The target is molybdopterin synthase catalytic subunit 1, from bacteria.

Target sequence: MAISAPVVLCHLTREPINEVAVREAVAAPECGAVAIFAGVVRNHSRGREVRYLEYEAYEPMALKQMQRIAEEAAQRWGARVAMVHRLGRMDVGETSVFIAVATPHREQAFEACRWCIDTLKERVPIWKKEICPDGTYWIEGDEAVRSVE

Starting nanobody, numbered sequentially along the chain: QVQLVESGGGSVQAGGSLRLSCAASGNTSSIKSMGWFRQGPGKEREGVASIEIKDSEAYYTDSVKGRFTISQDNAKNTIYLQMNSLKPEDTAMYFCAGFVVVRTSSDEKYKKLYWGRGTQVTVSS

Modelled complex:
């Protein structure tokens, strides 16, 4: 009865995410499936052209909450989990969050990976602002709020 | 609608102590976590400490561990930051922040961040 699979990596970084390294970190001989979610910066939001994004966080709390999410997923689905979120400035096309989940079989990999990203977006205190040609907007849920800076 | 009001800032000599307070009002039952950010002269805003409202679990940036303590009084909807062994590097405007998850009419959940106006802390050498 193997009930504890490790949280392989849980990290906040201001550098570009090394997606290959994260994907390879979860690999194990007993895991026949790896599911990946990559959140990528888009060039449009709510009808506005986006030049770049900036991500901020309560970093100690954000990291701890990511660790808790990864631990819950590992226990629930027998998964090896890696979660990395980038902070700071990101240009269109760059990866802001990368989650890799390895499990023995594909069904659990998809379920765990989906749950990880949904739960991250719900629980973890990471937020973004969008830098557009006509100003800076903070994103709170689906509503943009103009920054006064 | 959440309002956050900081108090307790001021001037103190290095090695001294201050206690900051942040009182929340409005729809406070929706707040999931609260915490403190600071911004020093010529520096970017950085997180200092945060607390989960549900279980009082506290988190700190490395530079303040062992010196600062965050706590809460749920009956007063208030968090505190006890700052001991203050250093000139701790000089900054300190902002309270509250993190709320809200729901739309379509039952989607979103994160919303509220900020206080800040309170100045000045540590002289």
């Amino acid at each position: 009865m193997a009930i504890s699979a490790p949280v392989v990596l849980c990290h906040l970084t201001r550098e570009p995410i090394n997606e290959v390294a994260v994907r390879e970190a979860v690999a194990a001989p007993e895991c026949g499936a790896v599911a990946i979610f990559a959140g990528v910066v888009r060039n449009h939001s709510r009808g506005r052209e986006v030049r770049y994004l900036e991500y901020e966080a309560y970093e100690p709390m954000a990291l701890k909450q990511m660790q808790r999410i990864a631990e819950e997923a590992a226990q629930r689905w027998g998964a090896r989990v890696a979660m990395v979120h980038r902070l700071g400035r990101m240009d269109v096309g760059e990866t802001s969050v990368f989650i890799a989940v390895a499990t023995p079989h594909r069904e659990q990999a998809f379920e765990a990976c989906r749950w990880c990203i949904d739960t991250l977006k719900e629980r973890v205190p990471i937020w973004k602002k969008e830098i557009c040609p006509d100003g800076t907007y903070w994103i709170e849920g689906d509503e943009a709020v103009r920054s006064v800076e | 609608q959440v309002q956050l009001v900081e108090s307790g800032g001021g001037s103190v000599q290095a090695g001294g102590s201050l206690r900051l307070s942040c009182a929340a009002s409005g729809n406070t039952s929706s707040i999931k976590s609260m915490g403190w950010f600071r911004q020093g002269p010529g520096k970017e805003r950085e997180g200092v400490a945060s607390i989960e409202i549900k279980d009082s679990e506290a988190y700190y940036t490395d530079s303040v561990k062992g010196r600062f303590t965050i706590s809460q009084d749920n009956a007063k909807n208030t968090i505190y930051l006890q700052m001991n062994s203050l250093k000139p590097e701790d000089t900054a405007m300190y902002f309270c922040a509250g993190f709320v998850v809200v729901r739309t009419s379509s039952d989607e959940k979103y994160k919303k961040l509220y900020w206080g106006r800040g309170t100045q802390v000045t540590v002289s050498s």

All structures and binding outcomes here are computer predictions, not measurements.

## Variant 1: F99R

Giving the binder F99R, in CDR3, was predicted to weaken binding. Phe99 had rested against the target's Val124 and Pro125, and with arginine the model found no reliable way to dock the binder. A charged, flexible side chain was probably a poor substitute for a flat ring on this nonpolar patch.

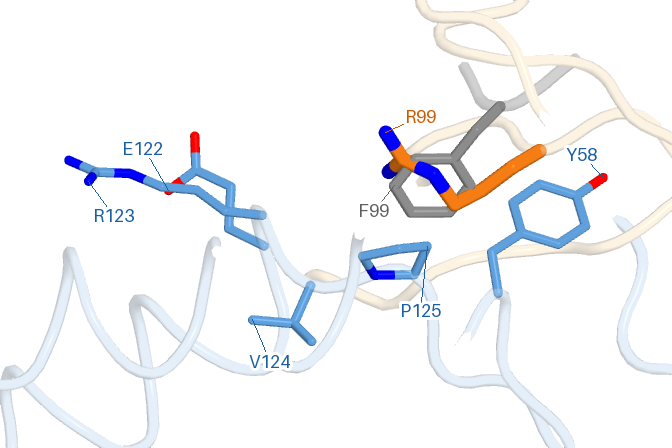
F99R near the target's Val124 and Pro125, with the old side chain in gray, the new one in orange and target residues in blue. Only one of the repeated predictions is pictured each time, with dashes for its possible hydrogen bonds; a bond that most other predictions lack is treated as absent in the text.

## Variant 2: S33M

The story with S33M, in CDR1, was weaker predicted binding. The binder's small Ser33 had sat against the target's Met61, and no dependable pose emerged with methionine. Two methionines can make good nonpolar partners, but there may have been no room for the longer side chain.

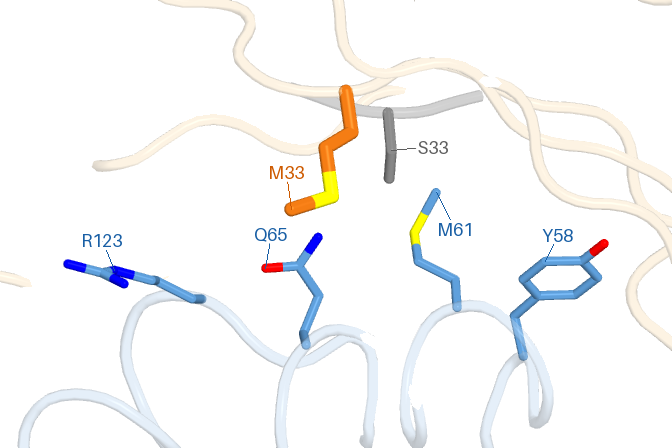
S33M with the target's Tyr58, Met61 and Gln65.

## Variant 3: F99Y

With F99Y in place, predicted binding was weaker than for the template, still the starting design. Tyrosine kept the ring that had met the target's Val124 and Pro125 and added only a hydroxyl, yet the complex could not be modelled with confidence. Together with the arginine result, this suggested a site with little tolerance for a polar tip.

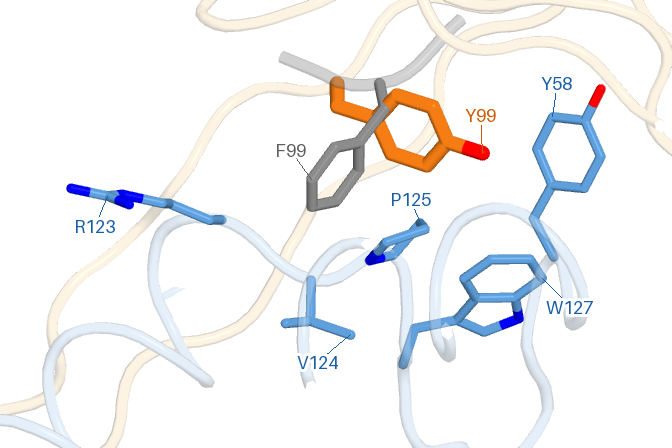
F99Y beside the target's Val124, Pro125 and Trp127.

## Variant 4: G35R, Y59R and Y110D

G35R, Y59R and Y110D went in together. The predicted verdict was a loss, with no trustworthy pose. In the template, the binder's Gly35 had grazed the target's Tyr58, its Tyr59 had covered Pro60, Met61 and Lys64, and its Tyr110 had touched Gly141. Each change put a charge at an uncharged position, and two removed aromatic rings, but their effects could not be separated.

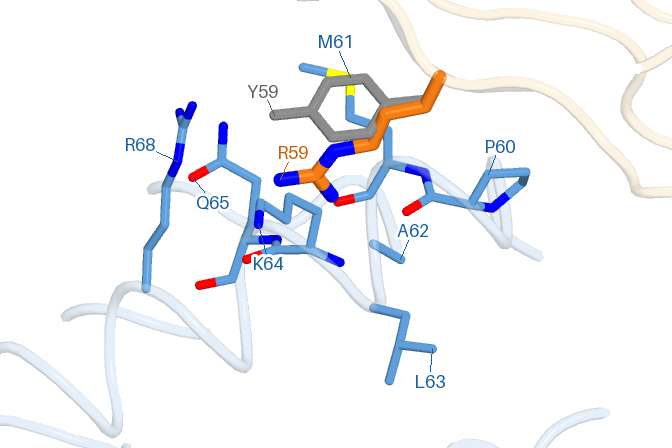
Y59R, with the variant overlaid on the earlier design's pose, near the target's Pro60, Met61 and Lys64.

## Variant 5: A97S

A binder given A97S, at the base of CDR3, was expected to bind far better. Ala97 had already touched the target's Tyr58 and hydrogen-bonded to it through the backbone. Serine kept these contacts and added a hydrogen bond from its own hydroxyl, while the binder's Ser33 also came against Tyr58.

Serine likely suited the spot because it supplied a polar partner for the tyrosine with almost no extra bulk. This variant became the template.

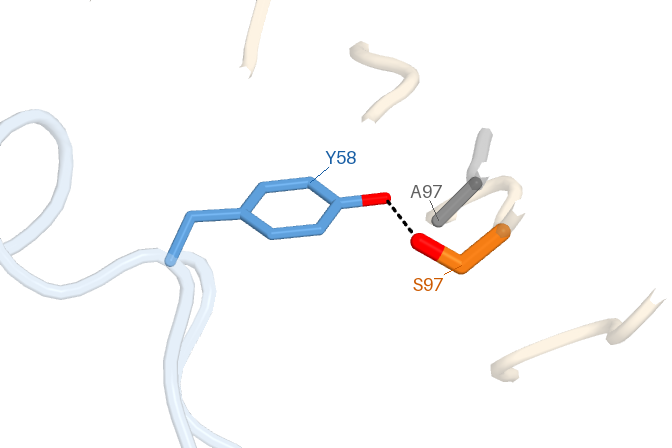
A97S next to the target's Tyr58.

## Variant 6: S50Y

For S50Y, in CDR2, the upshot was much weaker predicted binding. Ser50 had touched the target's Tyr58, and the new ring reached both Tyr58 and Pro60. Elsewhere, though, backbone hydrogen bonds disappeared between the binder's Gly35 and the target's Tyr58, and between the binder's Lys111 and the target's Gly141. The bulky ring probably gained its contact at the expense of the surrounding fit.

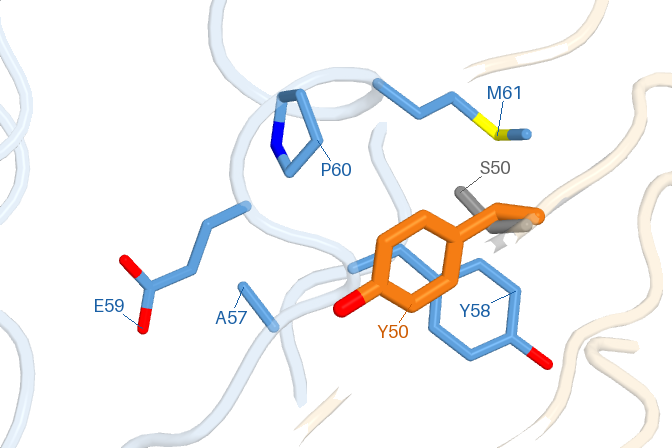
S50Y with the target's Tyr58 and Pro60.

## Variant 7: S97V

With S97V in place, predicted binding fell far below the template's. Valine lost all of serine's hold on the target's Tyr58, including the backbone hydrogen bond that alanine had also made. The binder's Ser33 left Tyr58 too, although its Tyr110 picked up the target's Asp142. The missing hydroxyl was probably only part of the cost, as valine's branched shape may also have crowded the site.

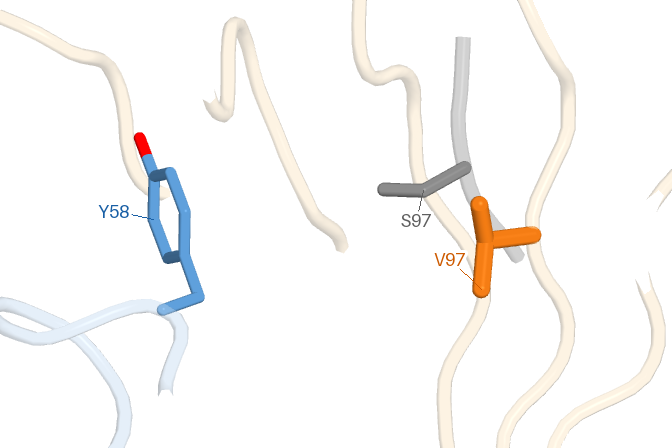
S97V beside the target's Tyr58.

## Variant 8: S33E

Next came S33E, and the predicted verdict was a large loss. The binder's Ser33 had been nestled against the target's Tyr58 and Met61, and glutamate left no credible docked structure. It was longer than serine, as methionine had been, and burying its charge between those neighbors may have added a further penalty.

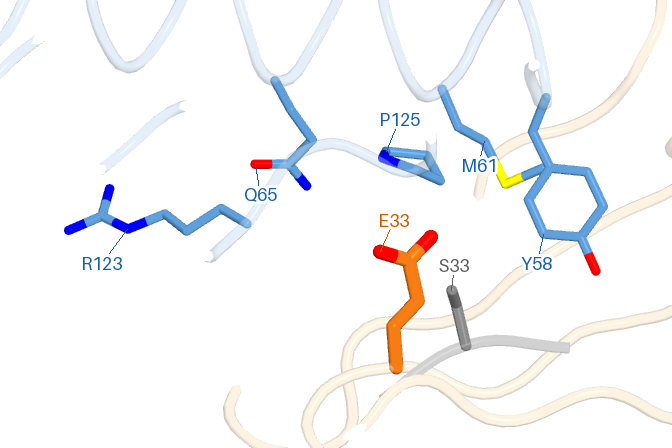
S33E near the target's Tyr58 and Met61.

## Variant 9: S33W

Giving the binder S33W was expected to make binding far worse. Serine's contacts with the target's Tyr58 and Met61 gave way to a complex the model could not settle on. Flexible, acidic and aromatic replacements had now all fared poorly here. All were larger than serine, which pointed to limited space.

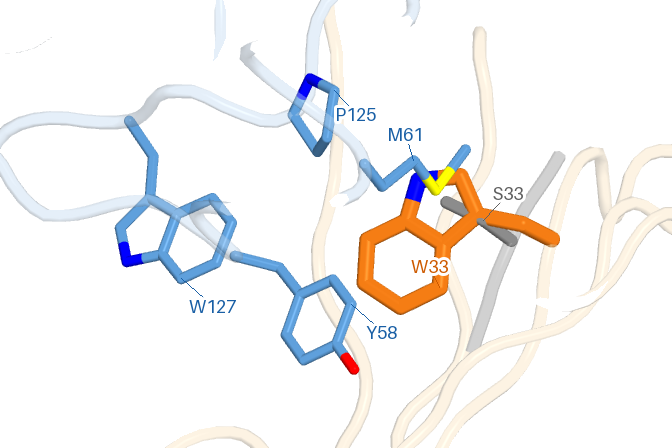
S33W with the target's Tyr58, Met61 and Trp127.

## Variant 10: S56G

The story with S56G, in CDR2, was roughly unchanged predicted binding, and the template stayed. Neither serine nor glycine made lasting contact with the target. The binder's Glu52 did lose its salt bridge to the target's Arg68, which hinted that this pairing contributed little.

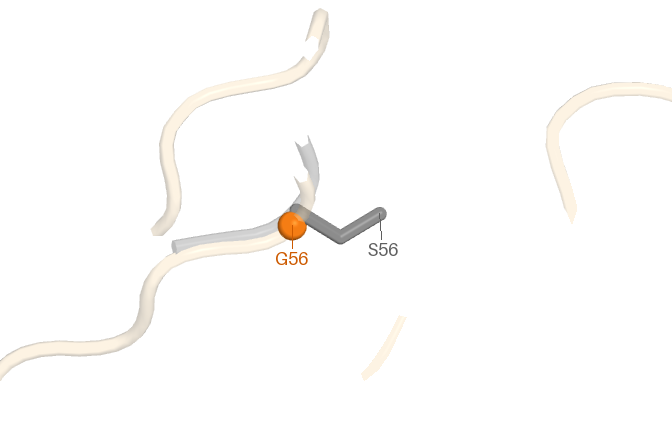
S56G, with no target residue close enough to be drawn.

## Variant 11: G98H

With G98H in CDR3, predicted binding was weaker than for the template. Both glycine and histidine only brushed the target's Tyr58, but the binder shifted. Its Phe99 left the target's Val124 and its Lys111 lost the backbone hydrogen bond to Gly141, while Lys111 reached Ile126 and Leu113 reached Ile139. Accommodating the large ring may have pushed CDR3 into a less favorable position.

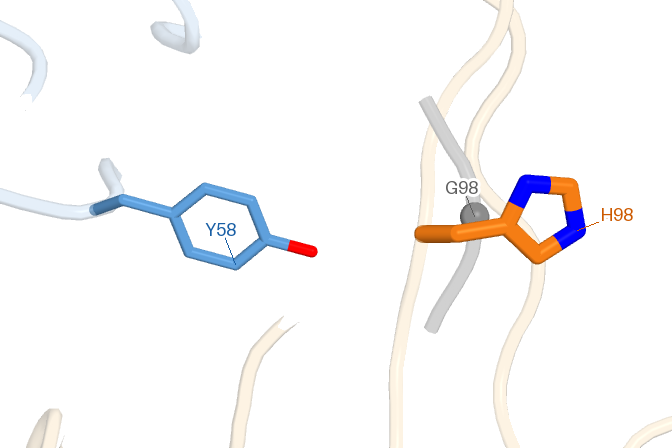
G98H near the target's Tyr58.

## Variant 12: S50Y, V101N and K111T

S50Y, V101N and K111T were tried as a set. The predicted verdict was a large loss, without a reliable pose. The binder's Ser50 had touched the target's Tyr58, and its Val101 had touched Glu122. Its Lys111 had hydrogen-bonded to the backbone of Lys121, Val124, Ile126 and Gly141. S50Y had already been very costly alone, so this said little about the other two changes.

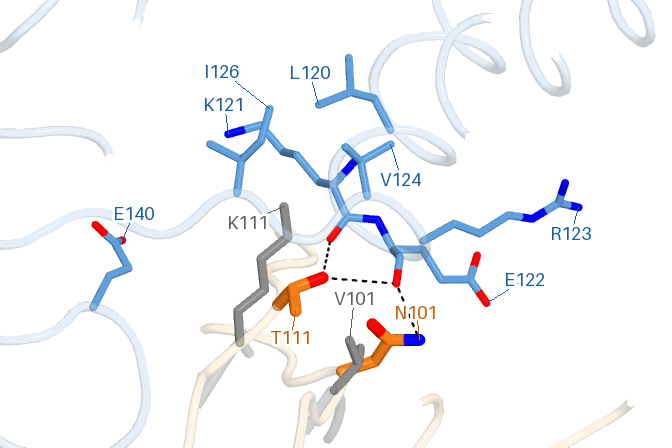
K111T and V101N near the target's Lys121, Glu122, Val124 and Ile126.

## Variant 13: K112Y

A binder given K112Y, in CDR3, was expected to bind about as well as before, and the change was not kept. Lysine and tyrosine both lay against the target's Gly141. That contact apparently needed neither a positive charge nor a particular shape.

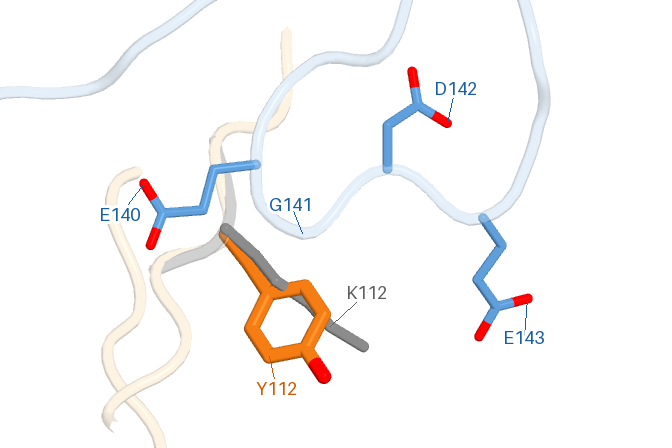
K112Y alongside the target's Glu140, Gly141 and Asp142.

## Variant 14: K111Q

For K111Q, the upshot was stronger predicted binding. Glutamine kept the hydrogen bond to the backbone of the target's Lys121, gave up those to Val124, Ile126 and Gly141, and settled against Ile126 and Trp127. The binder's Lys32 gained a salt bridge to the target's Glu122, while its Lys109 stopped nestling against Glu122 and its Glu52 lost the bridge to Arg68.

A neutral amide may have been easier to bury than a charge while still donating a hydrogen bond. This variant became the template.

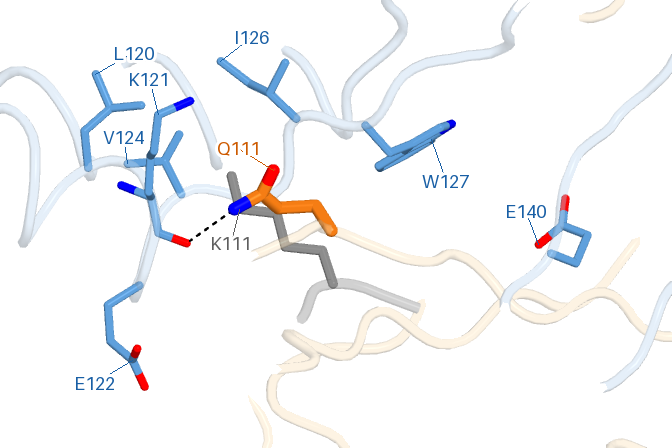
K111Q among the target's Lys121, Ile126 and Trp127.

## Variant 15: Y59F, G98A and L113I

With Y59F, G98A and L113I in place, predicted binding was stronger than for the template. Each binder position kept its target partners: Phe59 covered Pro60, Met61 and Lys64, Ala98 skimmed Tyr58, and Ile113 met Trp127. The binder's Gln111 also came to rest against the target's Lys121.

These conservative changes may have refined the fit, but the contacts did not clearly explain the gain, and no single change could be credited. All three were carried into the new template.

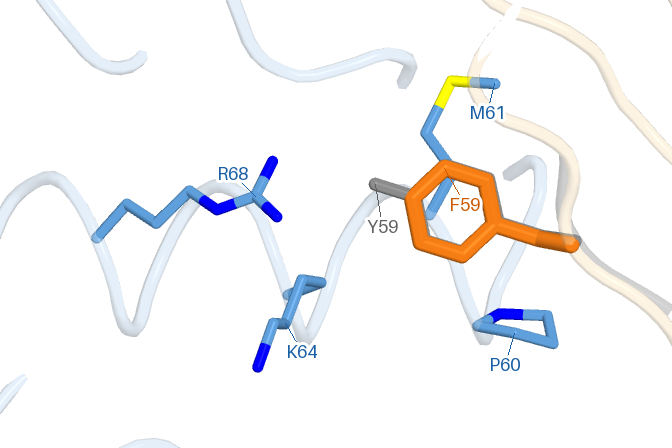
Y59F with the target's Pro60, Met61 and Lys64.

## Variant 16: E52A

E52A, in CDR2, drew a neutral predicted verdict and was not kept. Glu52 had hydrogen-bonded to the target's Gln65, whereas alanine merely brushed Met61. The bond was probably worth little, as is common when water can replace a polar partner.

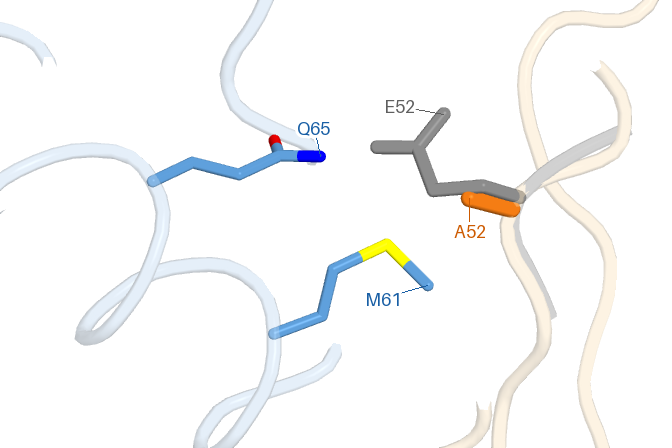
E52A near the target's Met61 and Gln65.

## Variant 17: M34A

Giving the binder M34A, in CDR1, was expected to make little difference to binding, so the template stayed. Both residues had only marginal contact with the target's Tyr58. This side chain usually points into a nanobody's core, so a neutral binding prediction did not mean that the fold's stability would be unaffected.

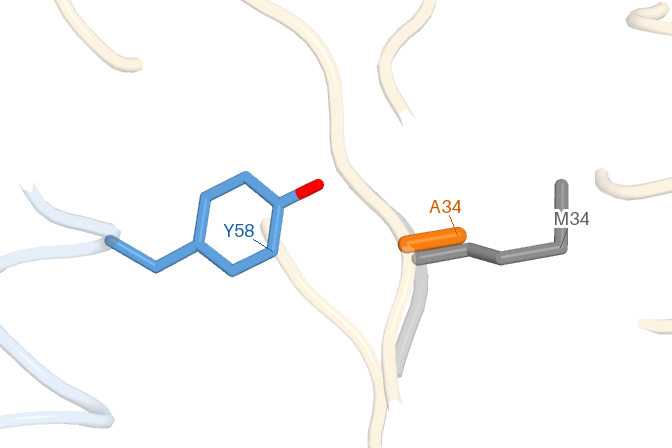
M34A and the target's Tyr58.

## Variant 18: F59T, K112E and I113V

The story with F59T, K112E and I113V was much weaker predicted binding. The binder's Thr59 kept the target's Met61 and Lys64 but lost Pro60. Lys112 had by now formed a salt bridge with the target's Asp142, whereas glutamate only grazed Glu140 and Gly141. Val113 still touched Trp127.

The pose also moved. The binder's Trp115 reached Trp127, but its Ser33 left Tyr58 and Met61, and its Lys32 lost the bridge to Glu122. Removing a ring and placing a negative charge beside an acidic loop were both plausible causes, though neither was tested alone.

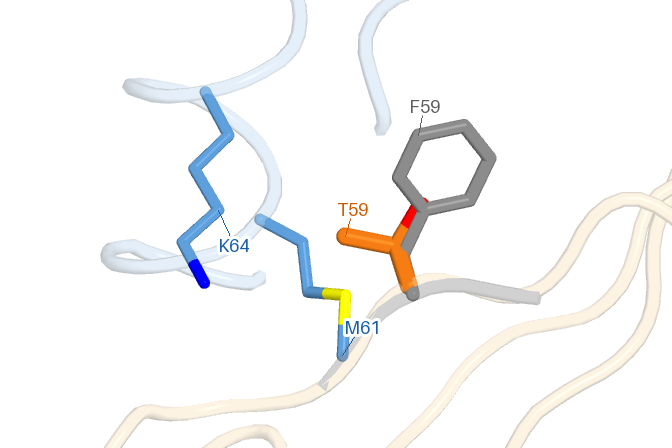
F59T, with the old binder overlaid on the new pose, beside the target's Met61 and Lys64.

## What the predictions favor

The best design was variant 15, carrying Y59F, A97S, G98A, K111Q and L113I. It had a confidently modelled interface and was predicted to bind far better than the starting nanobody.

Final sequence: QVQLVESGGGSVQAGGSLRLSCAASGNTSSIKSMGWFRQGPGKEREGVASIEIKDSEAFYTDSVKGRFTISQDNAKNTIYLQMNSLKPEDTAMYFCSAFVVVRTSSDEKYQKIYWGRGTQVTVSS

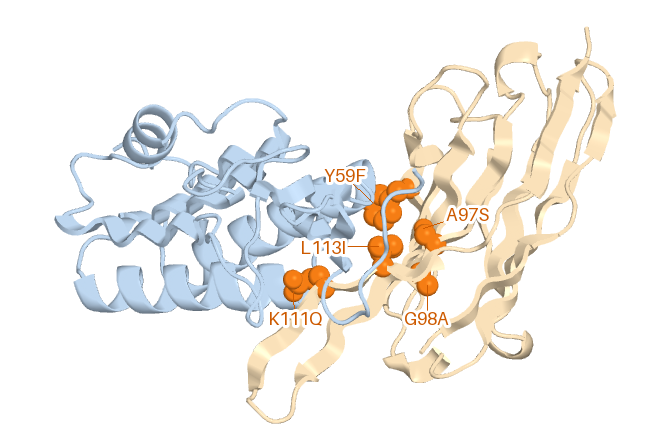
The whole final complex, with the target in pale blue, the binder in pale orange and side chains that differ from the start as orange spheres.

The predictions favored a close fit around the target's Tyr58, with small serines at binder positions 33, 50 and 97. Serine at 97, able to hydrogen-bond to that tyrosine, gave the largest gain. Position 98 also seemed to need a small residue.

Nonpolar side chains carried the neighboring surface. The binder's Phe99 covered the target's Val124, Pro125, Tyr58 and Trp127, with Phe37 and Ile113 also meeting Trp127. An aromatic ring at binder position 59 lay over Pro60, Met61 and Lys64. At 111, glutamine was preferred to lysine, bonding to the backbone of the target's Lys121 next to Trp127.

Complementary charges completed the modelled interface. The binder's Lys32, Arg103 and Lys109 paired with the target's Glu122, its Arg45 with Glu56, its Lys112 with Asp142 and its Glu57 with Arg68, though their individual value was not established. Binder positions 34, 52, 56 and 112 each tolerated the single change tried there.

Above all, the predictions argued against bulk at binder positions 33, 50 and 98, a branched side chain at 97, and a polar or charged tip at 99.